# Fitting a nanobody to a helical face of a bacterial oxidoreductase

The nanobody covered a largely helical surface of its target, a putative bacterial oxidoreductase. This surface combined nonpolar side chains, including methionine, valine and leucine, with small glycines and alanines and several positively charged arginines.

Target sequence: MFDINVFGVIRVTNAVLPVMRAQQSGRIVNLSSIVGLMPQPYMAIYSSTKFAIEGYSESLDHELREYGVRVLLVEPAWTSTAFEANALPVDRPIPAYEARRAGFAQYMAGAVSEGDAPAAVARQVVAAATDRRPRLRYPVGRTAGVAVMRRLAPAGVFDRQLRRANNLPA

Starting nanobody: QVQLVETGGGLVQPGGSLRLSCTASGFDISRGIWTWYRQAPGKQRELVAVIIASVDAPNYTDSVRGRFTISRDNTKNMVYLQMNSLKPEDTAVYYCNVILHRSWGQGTQVTVSS

Structure prediction before any mutation:
Amino acid sequence: MFDINVFGVIRVTNAVLPVMRAQQSGRIVNLSSIVGLMPQPYMAIYSSTKFAIEGYSESLDHELREYGVRVLLVEPAWTSTAFEANALPVDRPIPAYEARRAGFAQYMAGAVSEGDAPAAVARQVVAAATDRRPRLRYPVGRTAGVAVMRRLAPAGVFDRQLRRANNLPA
Amino acid sequence: QVQLVETGGGLVQPGGSLRLSCTASGFDISRGIWTWYRQAPGKQRELVAVIIASVDAPNYTDSVRGRFTISRDNTKNMVYLQMNSLKPEDTAVYYCNVILHRSWGQGTQVTVSS
């Protein structure tokens, strides 16, 4: 997962940066996720890859701005395609986690059914690519509210809301 | 089971006001993080306002700051969106939700037209 989702992005970025620096212009639009702003229980590796893309992109955006180059983020919420493509099979079931995995599966089924359409994601990609004064982050749908929560909510409030949403014990 | 019901929408002229209401059965509005989103025709749902109940701290998108006010009434278990100085671009279906809750209510239609 990290090789494709993180190092793949880094390799492609490294390939194009010399050209963009030389031309003093360019935009790299990286796909992150709502789980790059809040970790999702039972998706620790996937969440970690999206946190890595968030940190990588923001760091690089600061470094490249003097060259007229931007590294921007599109942050979709839940999509059926992204969930199916990034769902990890259970390699070694842990019996103590079985009830919690059932609760997670139920949460994810609902989140996927109410997820963002691909067209919504595409609109934010176009906005990132074409805005005259681009923002670093382009949240899609409900991710905008999660971004506010992550930034402003006290840690205890954030913890409780995340646990409630995933049917975890208080 | 959580059930979200939005009311208070309607047809209004530019410059007018509306107050939207949200009831949430199965949740205690005094706790949690409450949001309003809106969806205009042909567009995707966008954030309008957030209130973090524990610190009574509202936050707004730039397009509505100074015109809209999110608030709550814990005795009635209700969340509100007071919308003043309405503009045609505010035309949308408005939805309330608690943060991270995956389902949406029916929403309430707001139409601003001259």
């Amino acid at each position: 997962m990290f090789d494709i989702n993180v190092f793949g992005v880094i390799r492609v970025t490294n390939a194009v940066l010399p050209v963009m620096r030389a031309q003093q212009s360019g935009r790299i639009v990286n796909l992150s996720s709502i789980v790059g702003l809040m970790p999702q229980p039972y998706m620790a590796i996937y969440s970690s890859t999206k946190f890595a893309i968030e940190g990588y992109s923001e760091s690089l955006d600061h470094e490249l701005r003097e060259y007229g180059v931007r590294v921007l983020l599109v942050e979709p919420a839940w999509t059926s395609t992204a969930f199916e493509a990034n769902a990890l099979p259970v390699d070694r079931p842990i019996p103590a986690y079985e009830a919690r995995r059932a609760g997670f599966a139920q949460y994810m089924a609902g989140a996927v059914s109410e997820g963002d359409a691909p067209a919504a994601v595409a609109r934010q990609v176009v906005a990132a690519a074409t805005d005259r004064r681009p923002r670093l982050r382009y949240p899609v749908g409900r991710t905008a509210g999660v971004a506010v929560m992550r930034r402003l909510a006290p840690a205890g409030v954030f913890d409780r809301q995340l646990r409630r949403a995933n049917n975890l014990p208080a | 089971q959580v059930q979200l019901v939005e009311t208070g929408g309607g047809l209004v002229q530019p410059g007018g006001s509306l107050r939207l209401s949200c009831t949430a059965s199965g949740f205690d509005i005094s706790r949690g993080i409450w949001t309003w989103y809106r969806q205009a025709p042909g567009k995707q749902r966008e954030l309008v306002a957030v209130i973090i109940a524990s610190v009574d701290a509202p936050n707004y998108t730039d397009s509505v700051r100074g015109r809209f006010t999110i608030s709550r009434d814990n005795t009635k278990n209700m969340v509100y969106l007071q919308m003043n100085s309405l503009k045609p671009e505010d035309t949308a279906v408005y939805y309330c939700n608690v943060i991270l809750h995956r389902s949406w209510g029916q929403g309430t239609q707001v139409t601003v037209s001259s």

All structures and outcomes here are a model's predictions, plausible but untested by experiment. Numbering is sequential along each chain and follows no antibody scheme; CDR1, CDR2 and CDR3 are the nanobody's variable loops. Each variant was compared with the parent sequence, meaning the best design up to that point.

## 1. L100N and R102Y

Both replacements lay in CDR3. Binder Leu100 rested against the target's Met38, Met149, Leu162 and Ala165, while binder Arg102 lay across the target's Tyr107, Gly110 and Ala111 and formed a backbone hydrogen bond with its Arg142. The modelled interface deteriorated sharply, and the pair was dropped. No reliable binding position emerged, and neither replacement could be blamed individually.

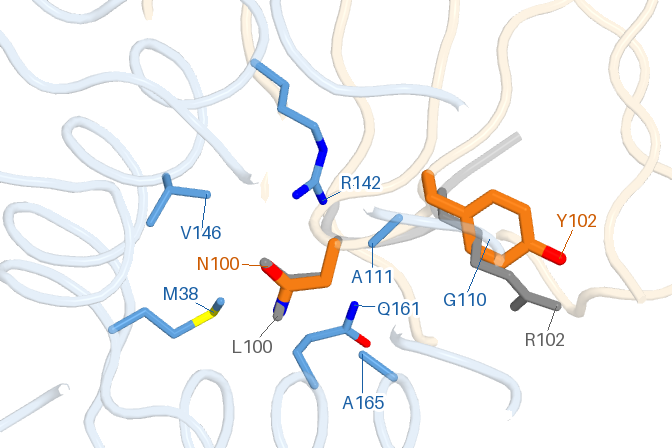
L100N and R102Y, with old side chains gray, new ones orange, and target residues including Met38, Gly110 and Arg142 blue. Throughout, dashed lines are the polar contacts of just the one model drawn; some don't hold up in repeat predictions, and the text doesn't count them.

## 2. N59I and I99R

Asn59 in CDR2 touched the target's Val148 and Leu152; Ile99 in CDR3 touched the target's Gly145, Val146, Met149 and Gln161. By the model, this variant was far less likely to bind, so the parent sequence stayed. Its placement was uncertain. Forcing arginine into a mostly nonpolar site was a plausible cause, though it was not tested alone.

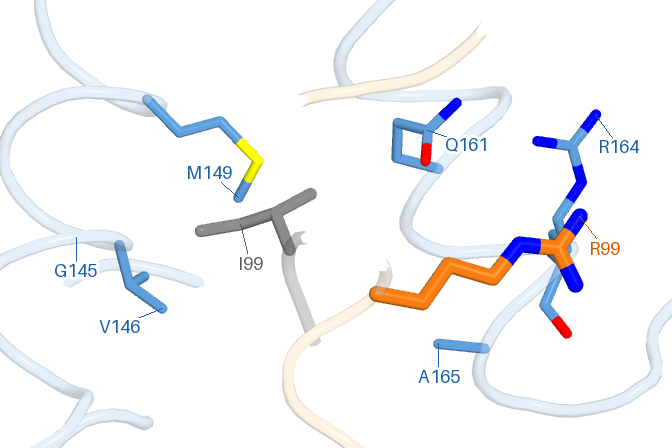
I99R, overlaid on the earlier design's pose, near target Gly145, Val146, Met149 and Gln161.

## 3. L100R and R102Y

Arginine replaced binder Leu100 beside target Met38 and Leu162, and tyrosine replaced binder Arg102 over target Gly110. The predicted effect was strongly negative, and neither was kept. Again the model found no dependable arrangement. A charge may have suited leucine's nonpolar surroundings poorly, but the paired change left that unresolved.

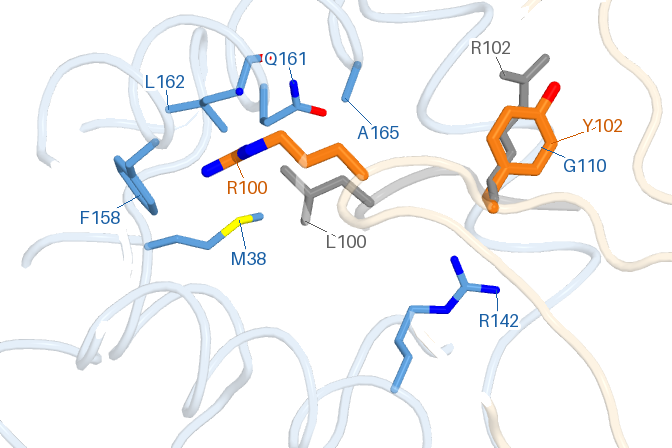
L100R and R102Y, overlaid on the earlier design's pose, near target Met38, Gly110, Arg142 and Leu162.

## 4. L100I

Binder Leu100, nestled among target Met38, Met149, Leu162 and Ala165, became its isomer isoleucine. The modelled interface deteriorated greatly, so leucine remained. The variant could not be placed reliably. Isoleucine is similarly hydrophobic but branches closer to the backbone, which suggested that this position depended on shape as well as oiliness.

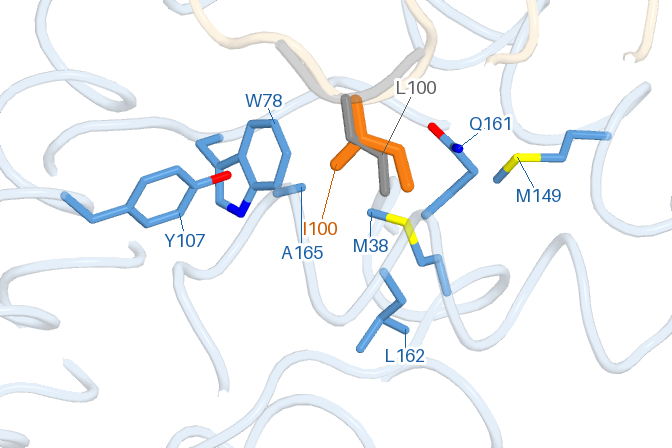
L100I among target Met38, Met149, Leu162 and Ala165.

## 5. H101W

His101 in CDR3, whose contact was a backbone hydrogen bond with target Arg142, became tryptophan. The predicted effect was neutral, and histidine stayed. Tryptophan kept that bond and added no contact, so the side chain probably contributed little.

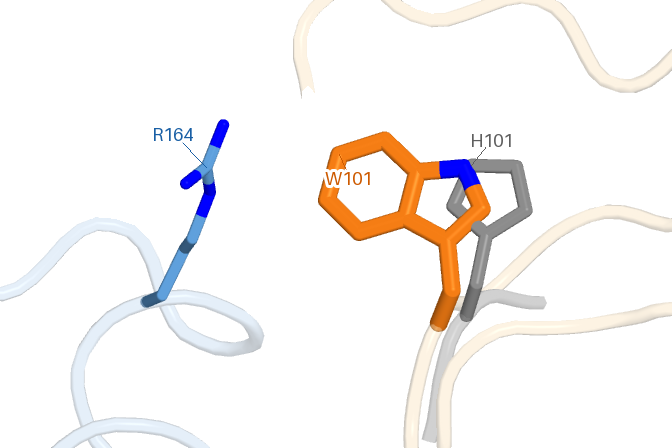
H101W with target Arg164.

## 6. F27A

This replacement removed the ring of Phe27 in CDR1, which had leaned on target Arg164. By the model, the variant was about as likely to bind, and it was not adopted. Alanine made no lasting contact with the target, implying that the ring's contact was dispensable.

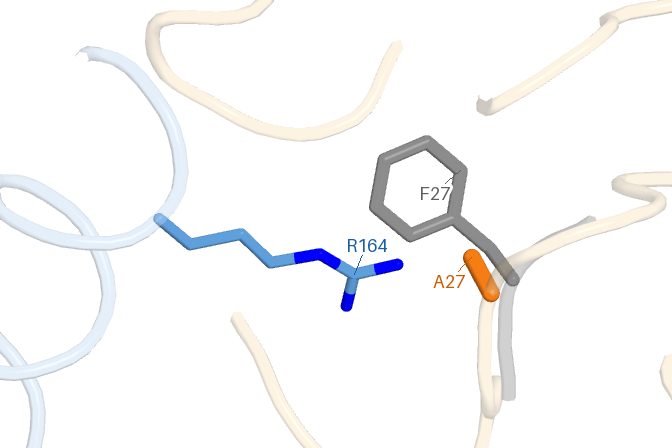
F27A with target Arg164.

## 7. R102F

Phenylalanine replaced binder Arg102 over target Tyr107, Gly110 and Ala111. The modelled interface improved, and this variant became the parent sequence. The ring touched the same residues, and the backbone bond to target Arg142 persisted. Glycine and alanine leave a shallow patch on a helix, which probably favored a nonpolar cover; removing a positive charge near Arg142 may also have helped.

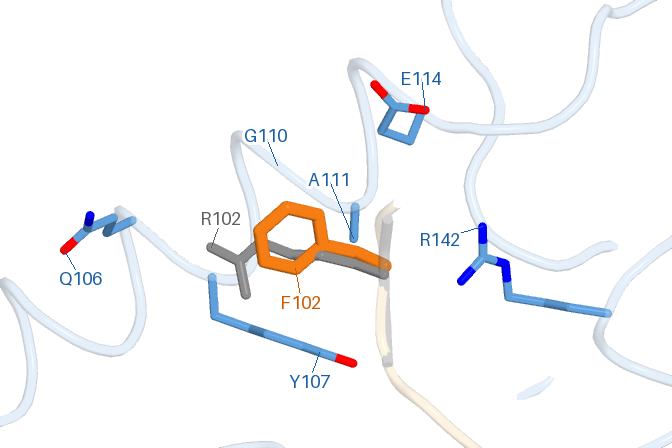
R102F beside target Tyr107, Gly110, Ala111 and Arg142.

## 8. G32S and I33V

In CDR1, Gly32 grazed target Gln161, and Ile33 contacted target Met149, Val157 and Gln161. Together the replacements had a positive predicted effect, and both were carried forward. Ser32 still only brushed Gln161, while Val33 gave up Val157. Binder Arg31 now rested on target Arg160 and formed a backbone hydrogen bond with Gln161, although binder Arg45 approached the similarly charged target Arg142. The loop may have settled more comfortably, but the credit could not be divided.

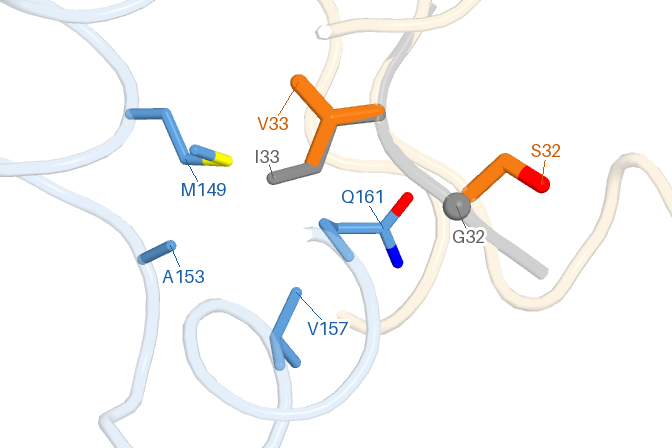
G32S and I33V near target Met149, Val157 and Gln161.

## 9. F102L

Binder Phe102, covering target Tyr107, Gly110 and Ala111, became leucine. The modelled interface was essentially unchanged, and phenylalanine stayed. Leucine reproduced the same contacts, suggesting that this patch did not require an aromatic ring.

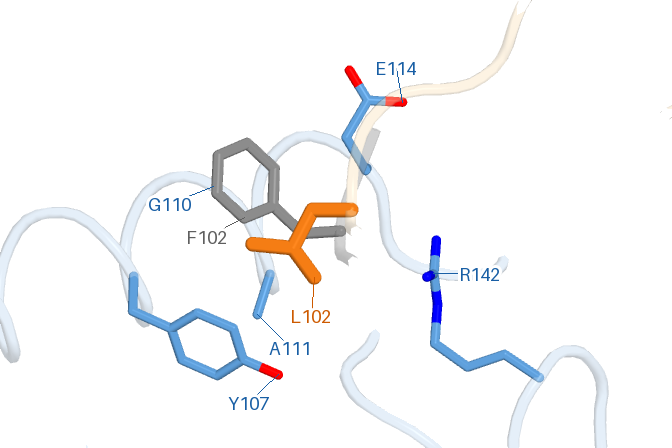
F102L beside target Tyr107, Gly110 and Ala111.

## 10. I52S

Serine replaced Ile52 in CDR2, which sat against target Leu152 and Ala153. The model made this variant far less likely to bind, and it was discarded. No trustworthy complex emerged. A small polar side chain presumably could not supply isoleucine's hydrophobic contact.

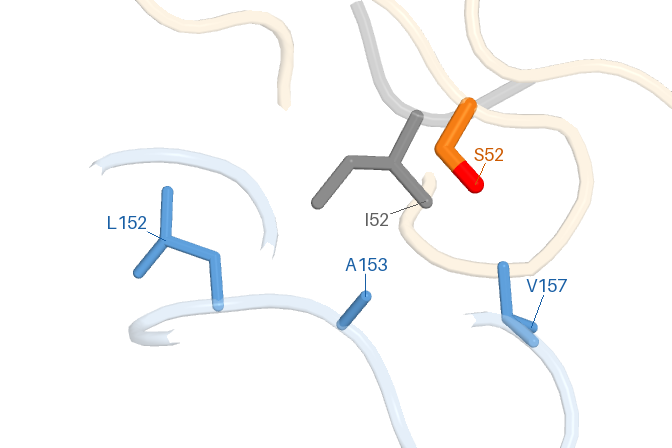
I52S near target Leu152, Ala153 and Val157.

## 11. L100A

Alanine replaced binder Leu100, which now touched target Met38, Val146, Gln161, Leu162 and Ala165 and had a backbone hydrogen bond with target Tyr107. A strongly negative predicted effect ruled the variant out. Alanine reached only Met38, and binder Arg31 no longer rested on target Arg160. The lone methyl group probably left the site underfilled.

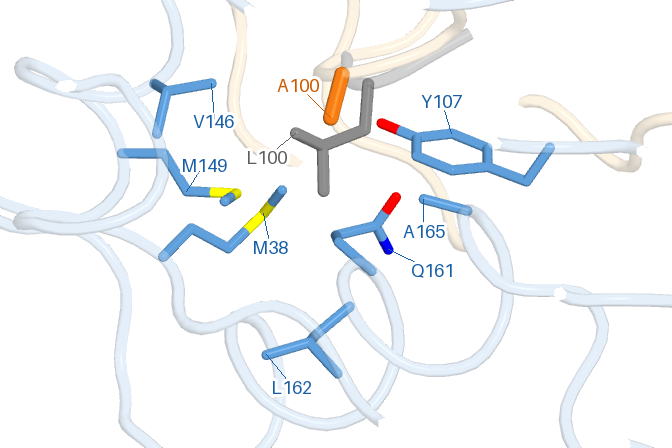
L100A among target Met38, Val146, Leu162 and Ala165.

## 12. L100Y

The same binder leucine, beside target Met38 and Leu162, became tyrosine. The modelled interface deteriorated severely, leaving the parent sequence in place. Tyrosine kept most contacts, trading Leu162 for target Met149. Binder Phe102 gained target Glu114, but binder Phe27, Arg31 and Gln44 each lost a contact. The bulkier ring may have shifted the whole nanobody.

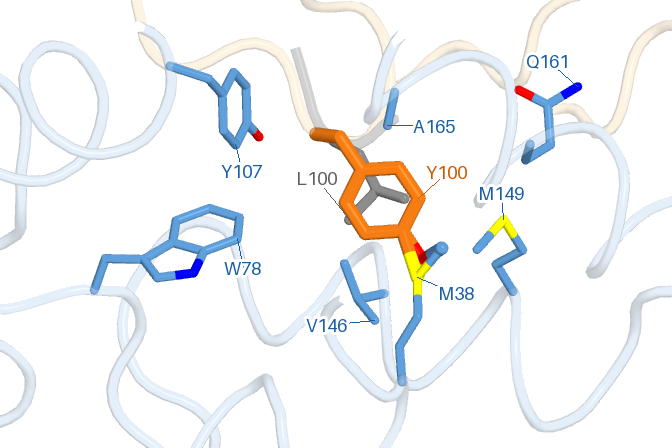
L100Y among target Met38, Tyr107, Val146 and Met149.

## 13. I52A and F102I

Binder Ile52, against target Leu152 and Ala153, became alanine, while binder Phe102, over target Tyr107, Gly110 and Ala111, became isoleucine. The predicted effect was strongly negative, and both were dropped. Ala52 had no stable contact, whereas Ile102 kept its predecessor's contacts and added target Glu114. Given I52S, shortening position 52 was the likelier cause, though this variant did not isolate it.

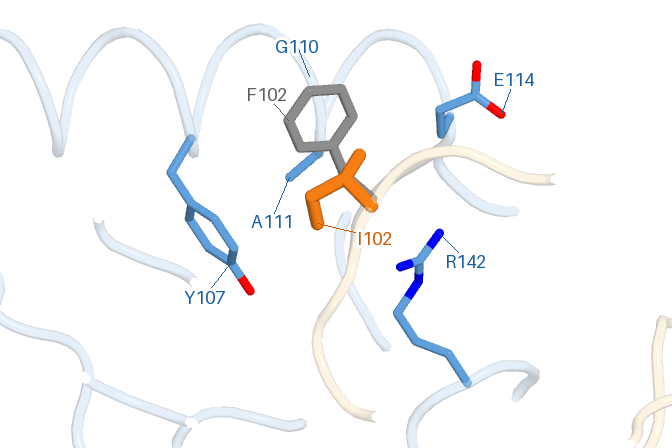
F102I beside target Tyr107, Gly110, Ala111 and Glu114.

## 14. S54E

Glutamate replaced Ser54 in CDR2, which scarcely reached target Val157. This variant was more likely to bind, by the model, and became the parent sequence. Glu54 lay against Val157 and formed a salt bridge with target Arg160, although binder Leu100 lost contact with target Gln161. The acid probably helped by offering an opposite charge to an arginine that also faced the binder's positive Arg31.

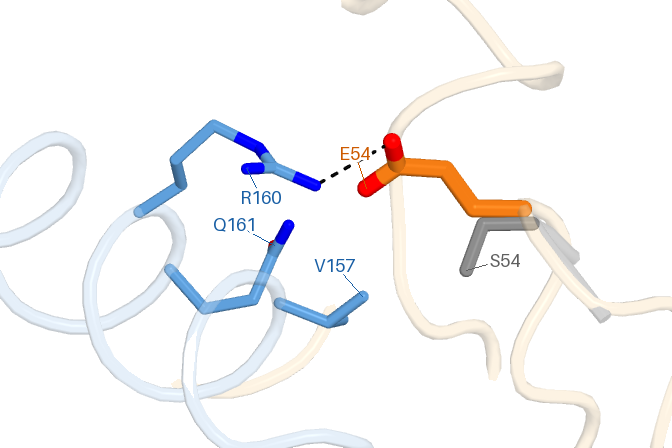
S54E near target Val157, Arg160 and Gln161.

## 15. N59Y

Binder Asn59, touching target Val148 and Leu152, became tyrosine. The modelled interface held steady, and asparagine was retained. Tyrosine met the same residues, while binder Gly42 lost a backbone hydrogen bond with target Arg123. There appeared to be room for a ring but no net benefit.

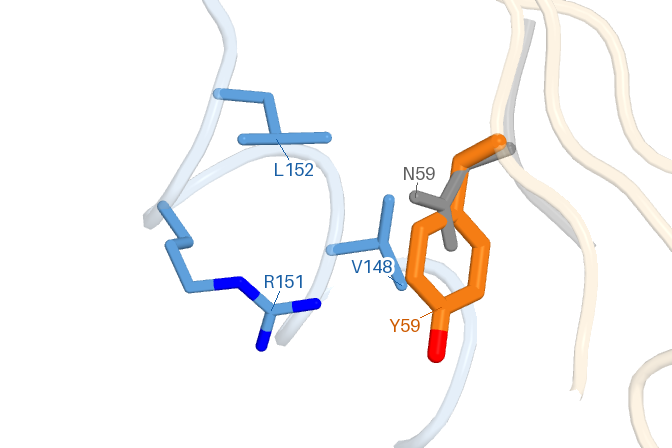
N59Y near target Val148, Arg151 and Leu152.

## 16. L100K

Lysine replaced binder Leu100, then touching target Met38, Leu162 and Ala165. The predicted effect was negative, so leucine stayed. Lysine hydrogen-bonded to target Gln40 and kept Ala165 and the backbone bond to target Tyr107, but lost Met38 and Leu162. Among other shifts, binder Arg31 neared the positive target Arg164. The new polar bond apparently could not repay the lost nonpolar fit.

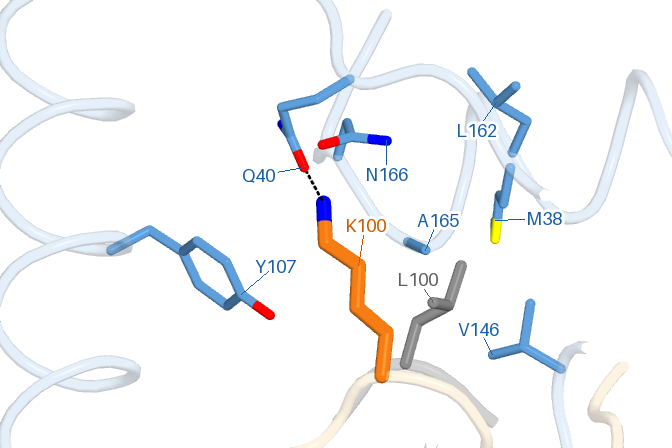
L100K among target Met38, Gln40, Leu162 and Ala165.

## 17. F102P

Proline replaced binder Phe102 over target Tyr107, Gly110 and Ala111. By the model, binding was about equally likely, and the parent sequence stood. Proline preserved those contacts and the backbone bond to target Arg142, though binder Gly42 lost its bond to target Arg123. Even a compact nonpolar residue seemed sufficient here.

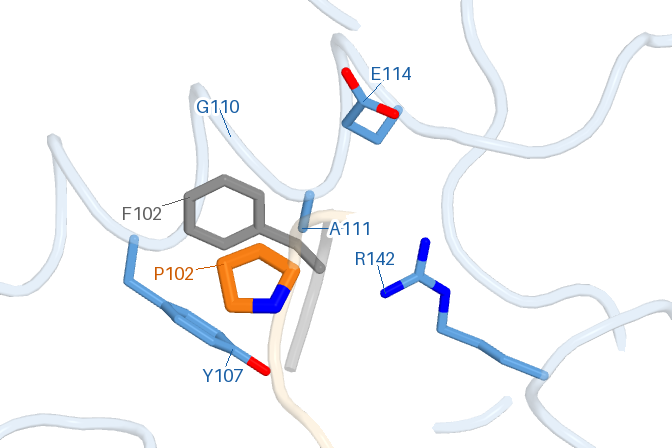
F102P beside target Tyr107, Gly110, Ala111 and Arg142.

## What the predictions favor

The best design carried G32S, I33V, S54E and R102F. Its interface was confidently predicted, and by the model it was far more likely to bind than the starting nanobody.

Final nanobody: QVQLVETGGGLVQPGGSLRLSCTASGFDISRSVWTWYRQAPGKQRELVAVIIAEVDAPNYTDSVRGRFTISRDNTKNMVYLQMNSLKPEDTAVYYCNVILHFSWGQGTQVTVSS

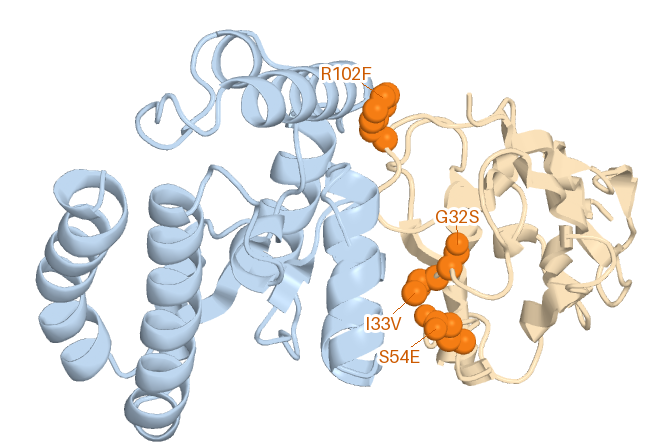
The final complex, with the target pale blue, the binder pale orange, and side chains that differ from the start as orange spheres.

The predictions favored two hydrophobic anchors on the binder: Leu100 against target Met38, Leu162 and Ala165, and Ile52 against target Leu152 and Ala153. Binder Ile99 may be another, though it was changed only in a pair. Around these, the model preferred a nonpolar residue at binder position 102 (phenylalanine, leucine or proline), glutamate at 54 to meet target Arg160, and Ser32 together with Val33. Binder positions 27, 59 and 101 tolerated the single replacements tried.

On these predictions, a binder for this surface should avoid a small residue at 52, arginine at 102 and probably at 99, and any departure from leucine's size and shape at 100.